# A nanobody against an Rdx family protein

An aspartate in an acidic loop is the most distinctive residue of this site on the target, an Rdx family protein. The starting nanobody meets it with backbone hydrogen bonds, nonpolar packing and a salt bridge all at once. Every structure and outcome here is computed rather than measured, with effects on binding read from how well the modelled interfaces score.

Target: MARVEIEYCVPCGYRNRALQVAEGVLAGLETELDECRLTMGDHGVFVVRLDDEVVFDVSEDEFDVDAIVRTVRRAL

Starting nanobody: QVQLQESGGGLVQAGDSLRLSCAASGRTRFTTFMGWFRQAPGKEREFVAGINFIEDSTHYADFVKGRFTISRDNVKNTVYLQMNSLKPEDTAVYYCAARGGILLSWDPSRFKYWGQGTQVTVSS

Predicted complex (target, then binder):
């Protein structure tokens, strides 16, 4: 069972970034996943999780859709 | 939580070779970078060699100059440092380290998990 969650800050304008990650994840990995979920948040959050484990956090890393997708694929 | 265990250190003479091993256990599938650092007495910990698992690339400090090779065995979750043509200035405690994230950096402060270190001593 593999579930991706993309939590993003709505007031920060992160919607397009969240959609880019979702598109990348689905285009590369949809046959390997049971769920890809967008979660609306606030306070600067942008976090990608696989099975509740953080694989990307904008507060600690540089945004890069291709690298995020590769990191998810590696952790499947 | 990742645990790292180094092995393979020892006392050798200049020109000799050693192979260091770092066995990783725990939540290793979320580890994106692993590498070797070293620290000589009175000096700061410095990067030696590392693997970027996201890009399947290897990286080396300039002082290595082709003498050391980093490699991995994915079945054993083990990273190796083959050290050839050892010099007395290579004398140090060698540490294995690991971290997550995606930003390519070999700054020790970004590494979350560390082994206890293994002493390498090279006599003339």
């Amino acid at each position: 069972m593999a579930r991706v969650e993309i939590e993003y800050c709505v007031p920060c304008g992160y919607r397009n970034r969240a959609l880019q990650v979702a598109e990348g994840v689905l285009a590369g990995l949809e046959t390997e996943l049971d769920e890809c979920r967008l979660t609306m948040g606030d306070h600067g959050v942008f976090v990608v999780r696989l099975d509740d484990e953080v694989v990307f956090d904008v507060s600690e890393d540089e945004f890069d859709v291709d690298a995020i997708v590769r990191t998810v694929r590696r952790a499947l | 939580q990742v645990q790292l265990q180094e092995s393979g250190g020892g006392l050798v003479q200049a020109g000799d070779s050693l192979r260091l091993s770092c066995a990783a256990s725990g939540r290793t599938r979320f580890t994106t970078f692993m590498g070797w650092f070293r620290q000589a007495p009175g000096k700061e910990r410095e990067f030696v060699a590392g693997i970027n698992f996201i890009e399947d690339s290897t990286h080396y400090a300039d002082f290595v100059k082709g003498r050391f090779t980093i490699s991995r065995d994915n079945v054993k979750n083990t990273v190796y440092l083959q050290m050839n043509s050892l010099k007395p200035e290579d004398t140090a405690v060698y540490y294995c380290a690991a971290r997550g994230g995606i930003l390519l950096s070999w700054d020790p402060s970004r590494f979350k998990y560390w082994g206890q270190g293994t002493q390498v001593t090279v006599s003339s």

Numbering runs sequentially along each chain, without an antibody numbering scheme. The aspartate is the target's D61, held by CDR3. CDR2 lies against the target helix carrying R70 and R74, while CDR1 spans the end of that helix and the strand residues E53 and V55. All mutations are in the nanobody, and each design is compared with the baseline, the best sequence up to that point.

## CDR1 between strand and helix

The first design combines R27L and T28I and is neither a better nor a poorer predicted binder. R27 lies against the target's E53 and forms a salt bridge with it. Leucine keeps the packing without the charge, while either residue at 28 only grazes the target's R74. The salt bridge appears dispensable here, perhaps because water competes for exposed ion pairs. The baseline is unchanged.

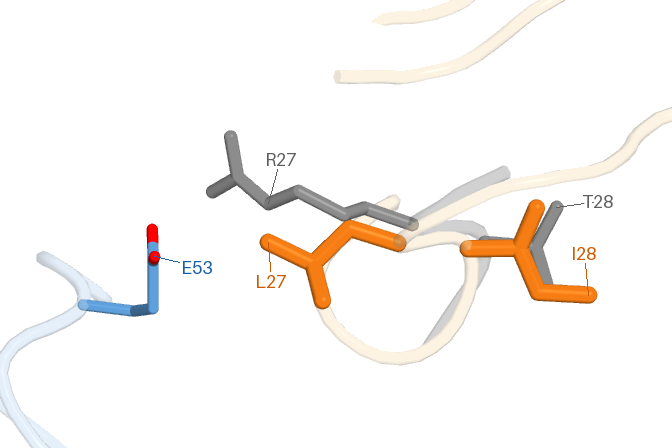
R27L and T28I with the target's E53; in the close-ups, old side chains are gray, new ones orange and target residues blue. In every panel, a dashed line is a polar contact in that particular model; the text follows the consensus of the predictions, so the two can differ.

R29E gives a poorer predicted binder. R29 rests against the target's A75 and hydrogen-bonds to its backbone, whereas the glutamate design cannot be placed reliably on the target. Exposed carbonyls at the end of a helix suit a positive hydrogen-bond donor, and a carboxylate would probably be repelled there.

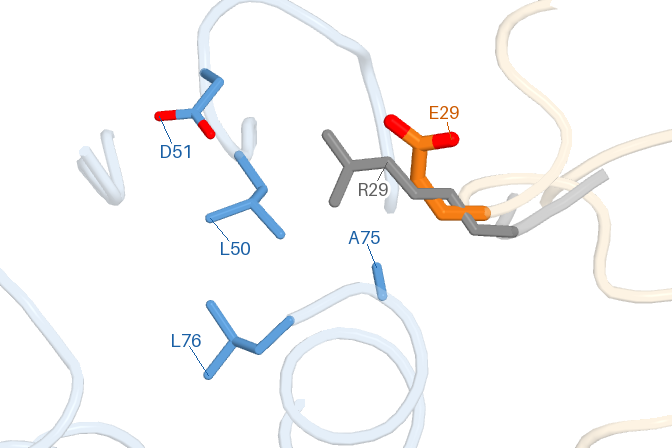
R29E with the target's L50, D51, A75 and L76.

## The helix and the neighboring loop

With E55D in CDR2, the nanobody is again a poorer predicted binder. E55 forms a salt bridge with the target's R70, and the aspartate version has no trustworthy docked arrangement. The charge is the same but the side chain is a carbon shorter, so reach may be the problem.

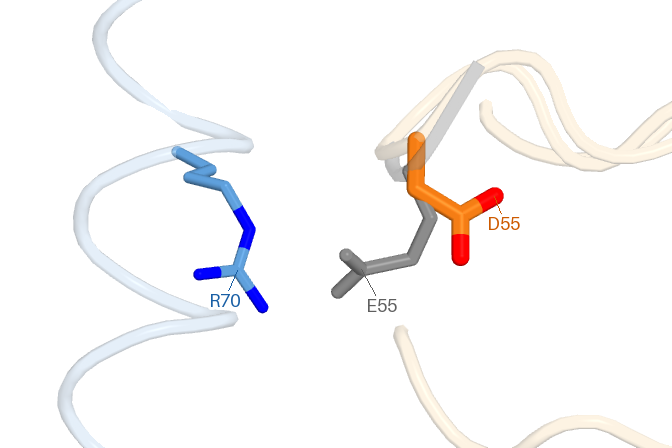
E55D with the target's R70.

The pair T31I and R110K also makes a poorer predicted binder. T31 hydrogen-bonds through its backbone to the target's R74. R110, in CDR3, bonds to the backbone of the target's E60 and pairs with D61. Lysine might struggle to serve both partners as the broad guanidinium group does, but the complex becomes uncertain and neither mutation can be singled out.

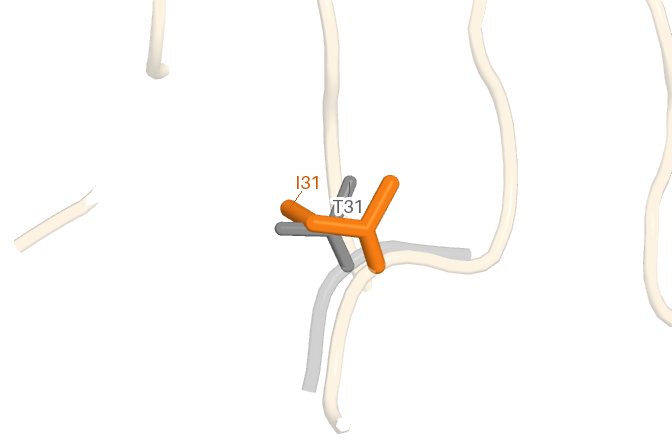
T31I, with no target residue close enough to be drawn.

Combining R29V with I102T yields a poorer predicted binder, with no dependable binding geometry. Valine cannot supply the side-chain hydrogen bond that R29 makes to the target's A75. I102 nestles against the target's F56, D61 and A67, with a backbone hydrogen bond to D61, and threonine is smaller and more polar than that setting seems to favor. Either loss could be responsible.

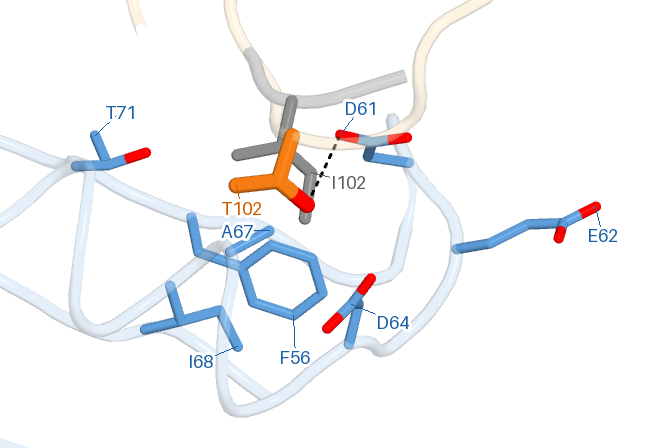
I102T with surrounding target residues, including F56, D61, A67 and I68.

I54W, in CDR2, is a poorer predicted binder as well. Isoleucine leans against the target's R70, whose long side chain offers nonpolar surface. With tryptophan the model no longer settles on a position, which suggests that the indole is too bulky to lie against the helix.

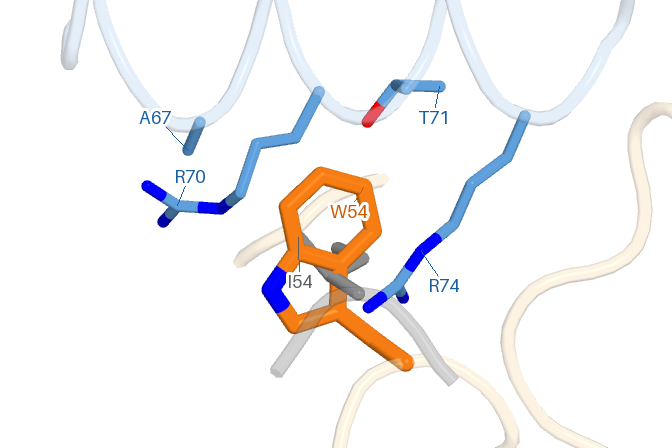
I54W with the target's A67, R70, T71 and R74.

## CDR3 at the acidic loop

G101R makes the nanobody a poorer predicted binder. Glycine only brushes the target's D61, and although arginine complements the acidic surroundings, the resulting complex is uncertain. Glycine may give CDR3 the clearance or backbone conformation it needs to present the next residues to D61.

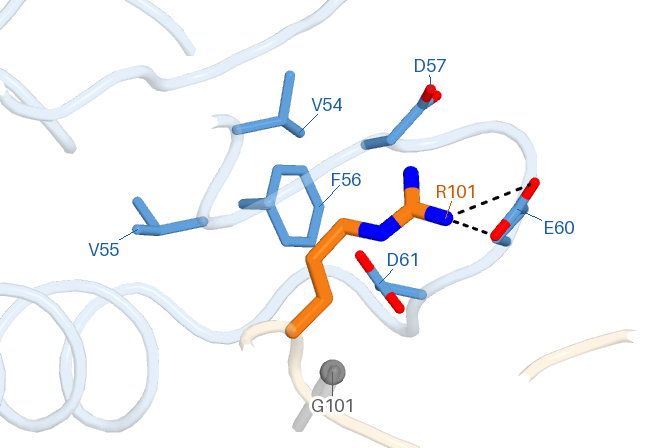
G101R with nearby target residues, including F56, D57, E60 and D61.

A poorer predicted binder also comes from L103V. Leucine touches the target's D61 and E62 and makes a backbone hydrogen bond to D61, while the valine design has no reliable placement. Valine is shorter and branches next to the backbone, which could cost reach or disturb that bond. The starting sequence remains the baseline.

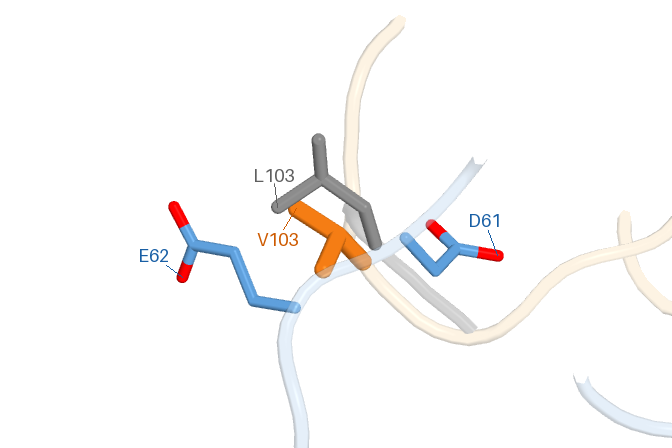
L103V with the target's D61 and E62.

## The start of CDR1

T28I alone leaves predicted binding about the same. Threonine and isoleucine both sit at the fringe of the target's R74, so the position seems to contribute little. This also suggests that R27L was close to neutral in the first design, with no compensation from its partner.

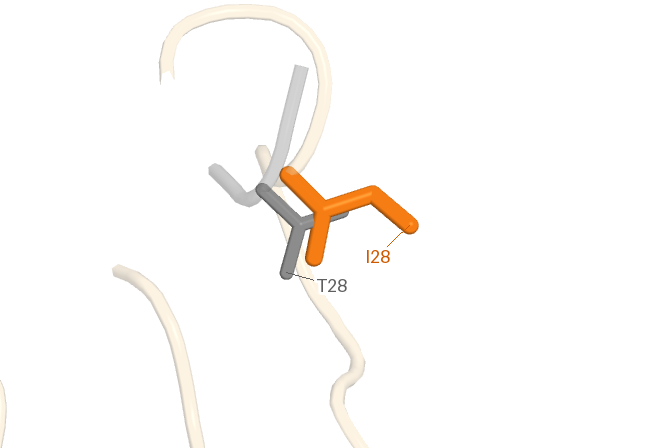
T28I, with no target residue near enough to show.

R27K produces a better predicted binder and becomes the baseline. Like arginine, lysine lies against the target's E53 and forms a salt bridge with it, so the contacts do not explain the gain. Since leucine was tolerated too, charge alone cannot account for the preference.

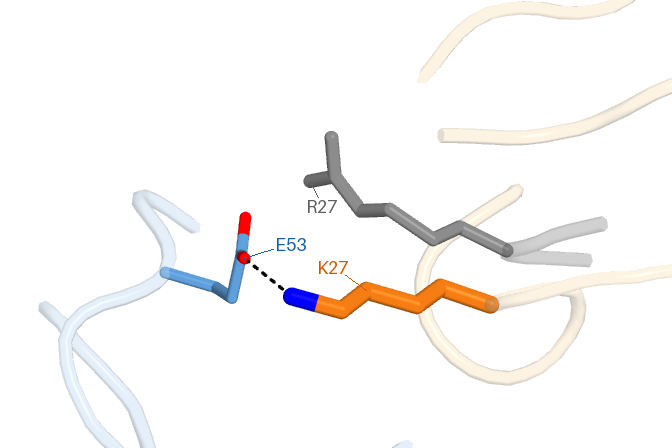
R27K with the target's E53.

## Along the helix face

Together, I54L and L103K give a better predicted binder, and both are carried forward. L54 keeps the contact with the target's R70 and extends to T71, plausibly because leucine branches farther from the backbone. K103 retains the backbone hydrogen bond to the target's D61 but loses leucine's packing against E62. A long, positive side chain is a reasonable match for this acidic loop, although the credit cannot be divided between the mutations.

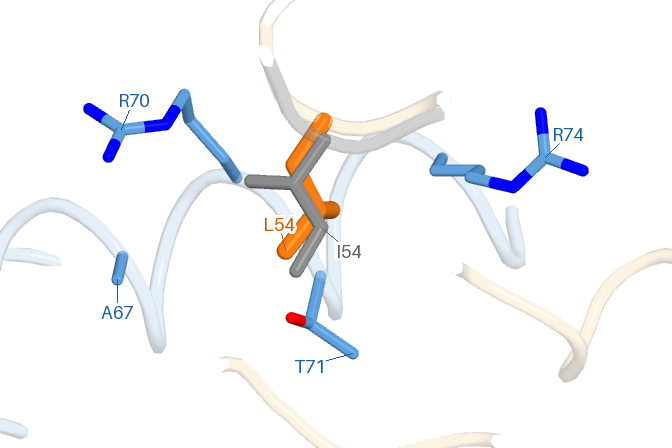
I54L with the target's A67, R70, T71 and R74.

On this new baseline, L54W is a far poorer predicted binder. Leucine's fit against the target's R70 and T71 gives way to a complex that cannot be modelled with confidence. Tryptophan has now fared badly in both backgrounds, strengthening the inference that space here is limited.

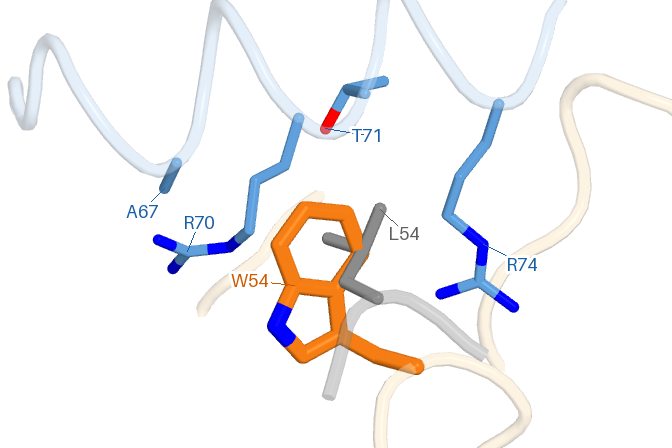
L54W with the target's A67, R70, T71 and R74.

T31N results in a poorer predicted binder. The backbone hydrogen bond to the target's R74 survives, and the differences appear elsewhere. The nanobody's K27 no longer packs against the target's E53, and its I102 trades packing against D61 for I68. Threonine may help set the shape of CDR1, and with it the seating of the whole nanobody.

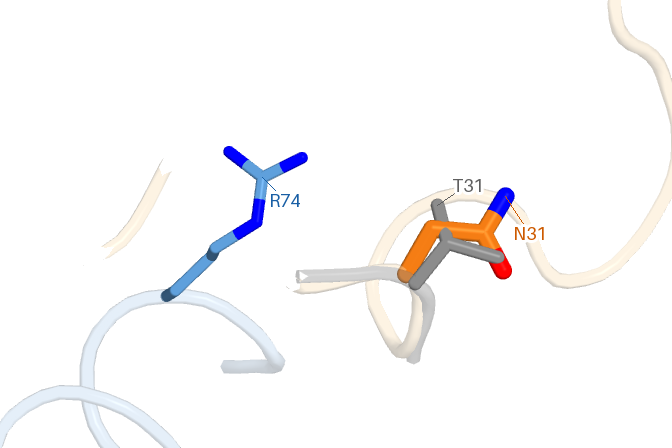
T31N with the target's R74.

With E55Y, the design is a far better predicted binder and takes over as the baseline. The salt bridge to the target's R70 is replaced by packing against that arginine and a hydrogen bond to the target's D66. In CDR3, I102 gains contact with the target's D64, and K103 with E62. Tyrosine offers a flat ring for arginine to lie against and a hydroxyl suited to an aspartate. It also removes a negative charge near acidic target residues and has the reach that aspartate at 55 lacked, all of which probably help.

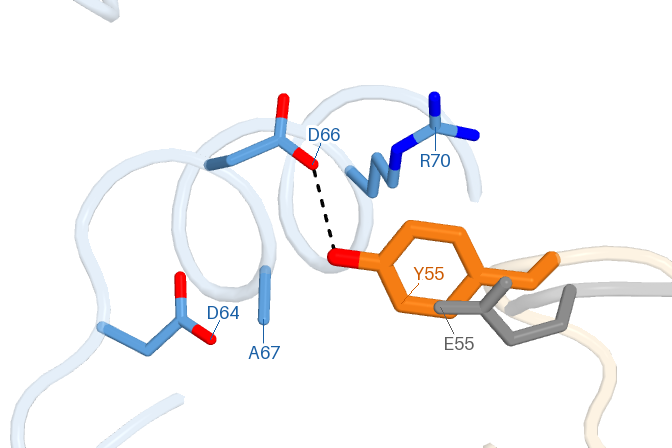
E55Y with the target's D64, D66, A67 and R70.

## The nonpolar patches

F30I together with Y55E is a far poorer predicted binder, and its position on the target is unresolved. F30 lies across the target's E53, V55 and A75, bridging strand and helix, while Y55E gives up the tyrosine's contacts with D66 and R70. The reversion should be costly in itself. However, this sequence differs from the previous baseline only by F30I, so the loss of a defined complex points to the ring at 30, whose breadth isoleucine probably cannot match.

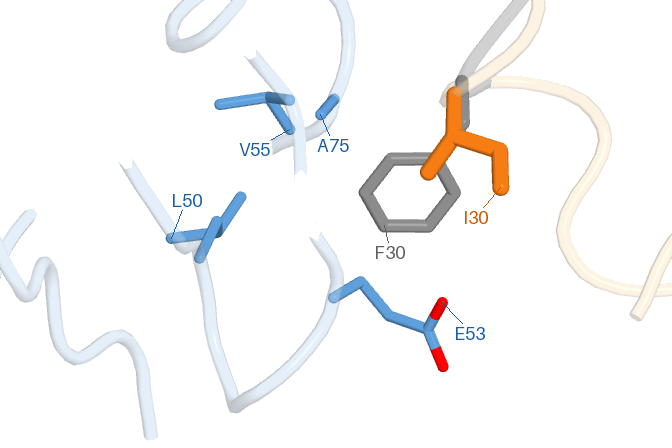
F30I with the target's L50, E53, V55 and A75.

G101S with I102V likewise gives a far poorer predicted binder, without a credible docking. Serine adds a side chain where glycine skims the target's D61. Valine trims I102, which now touches the target's F56, D61, D64 and A67 and hydrogen-bonds to D61 through its backbone. Crowding at 101 and underfilling at 102 both fit the earlier designs, but their effects cannot be separated.

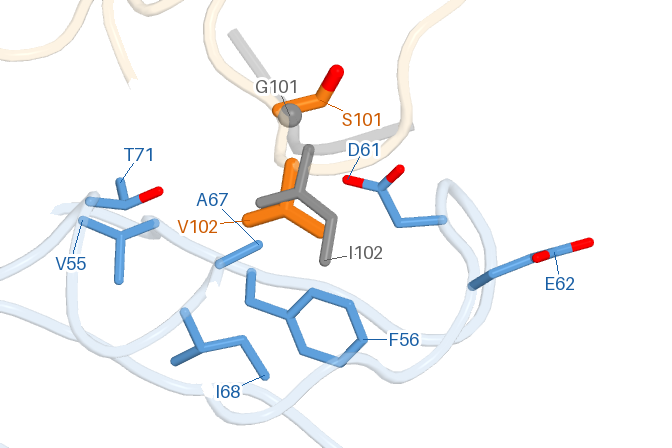
I102V and G101S with nearby target residues, including F56, D61, A67 and I68.

## What this target wants

The best design carries R27K, I54L, E55Y and L103K, and is a far better predicted binder than the starting nanobody.

Final sequence: QVQLQESGGGLVQAGDSLRLSCAASGKTRFTTFMGWFRQAPGKEREFVAGINFLYDSTHYADFVKGRFTISRDNVKNTVYLQMNSLKPEDTAVYYCAARGGIKLSWDPSRFKYWGQGTQVTVSS

Its interface is modelled with confidence. That model also shows the nanobody's T32 against the target's T71, a backbone hydrogen bond from L54 to R70, and a salt bridge between K103 and the target's E62.

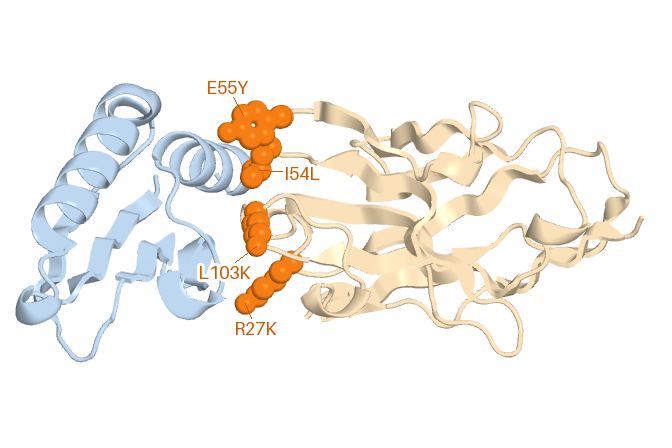
The final complex, with the target pale blue, the nanobody pale orange and the side chains that differ from the start as orange spheres.

Along the target's helix, the predictions favor tyrosine at nanobody position 55, covering R70 and bonding to D66, with a medium aliphatic residue such as leucine at 54. At the acidic loop they favor keeping G101, I102 and R110, with a long side chain such as lysine at 103 and the backbone hydrogen bonds to D61 intact. The support for R110 and I102 comes from their contacts and from paired mutations only.

In CDR1, the models favor an aromatic ring at 30 between strand and helix, arginine at 29 for the backbone of the target's A75, threonine at 31 and lysine at 27, while 28 accepts either threonine or isoleucine. They argue against tryptophan at 54, acidic residues at 29 or 55, added bulk at 101, and shorter side chains at 102 or 103.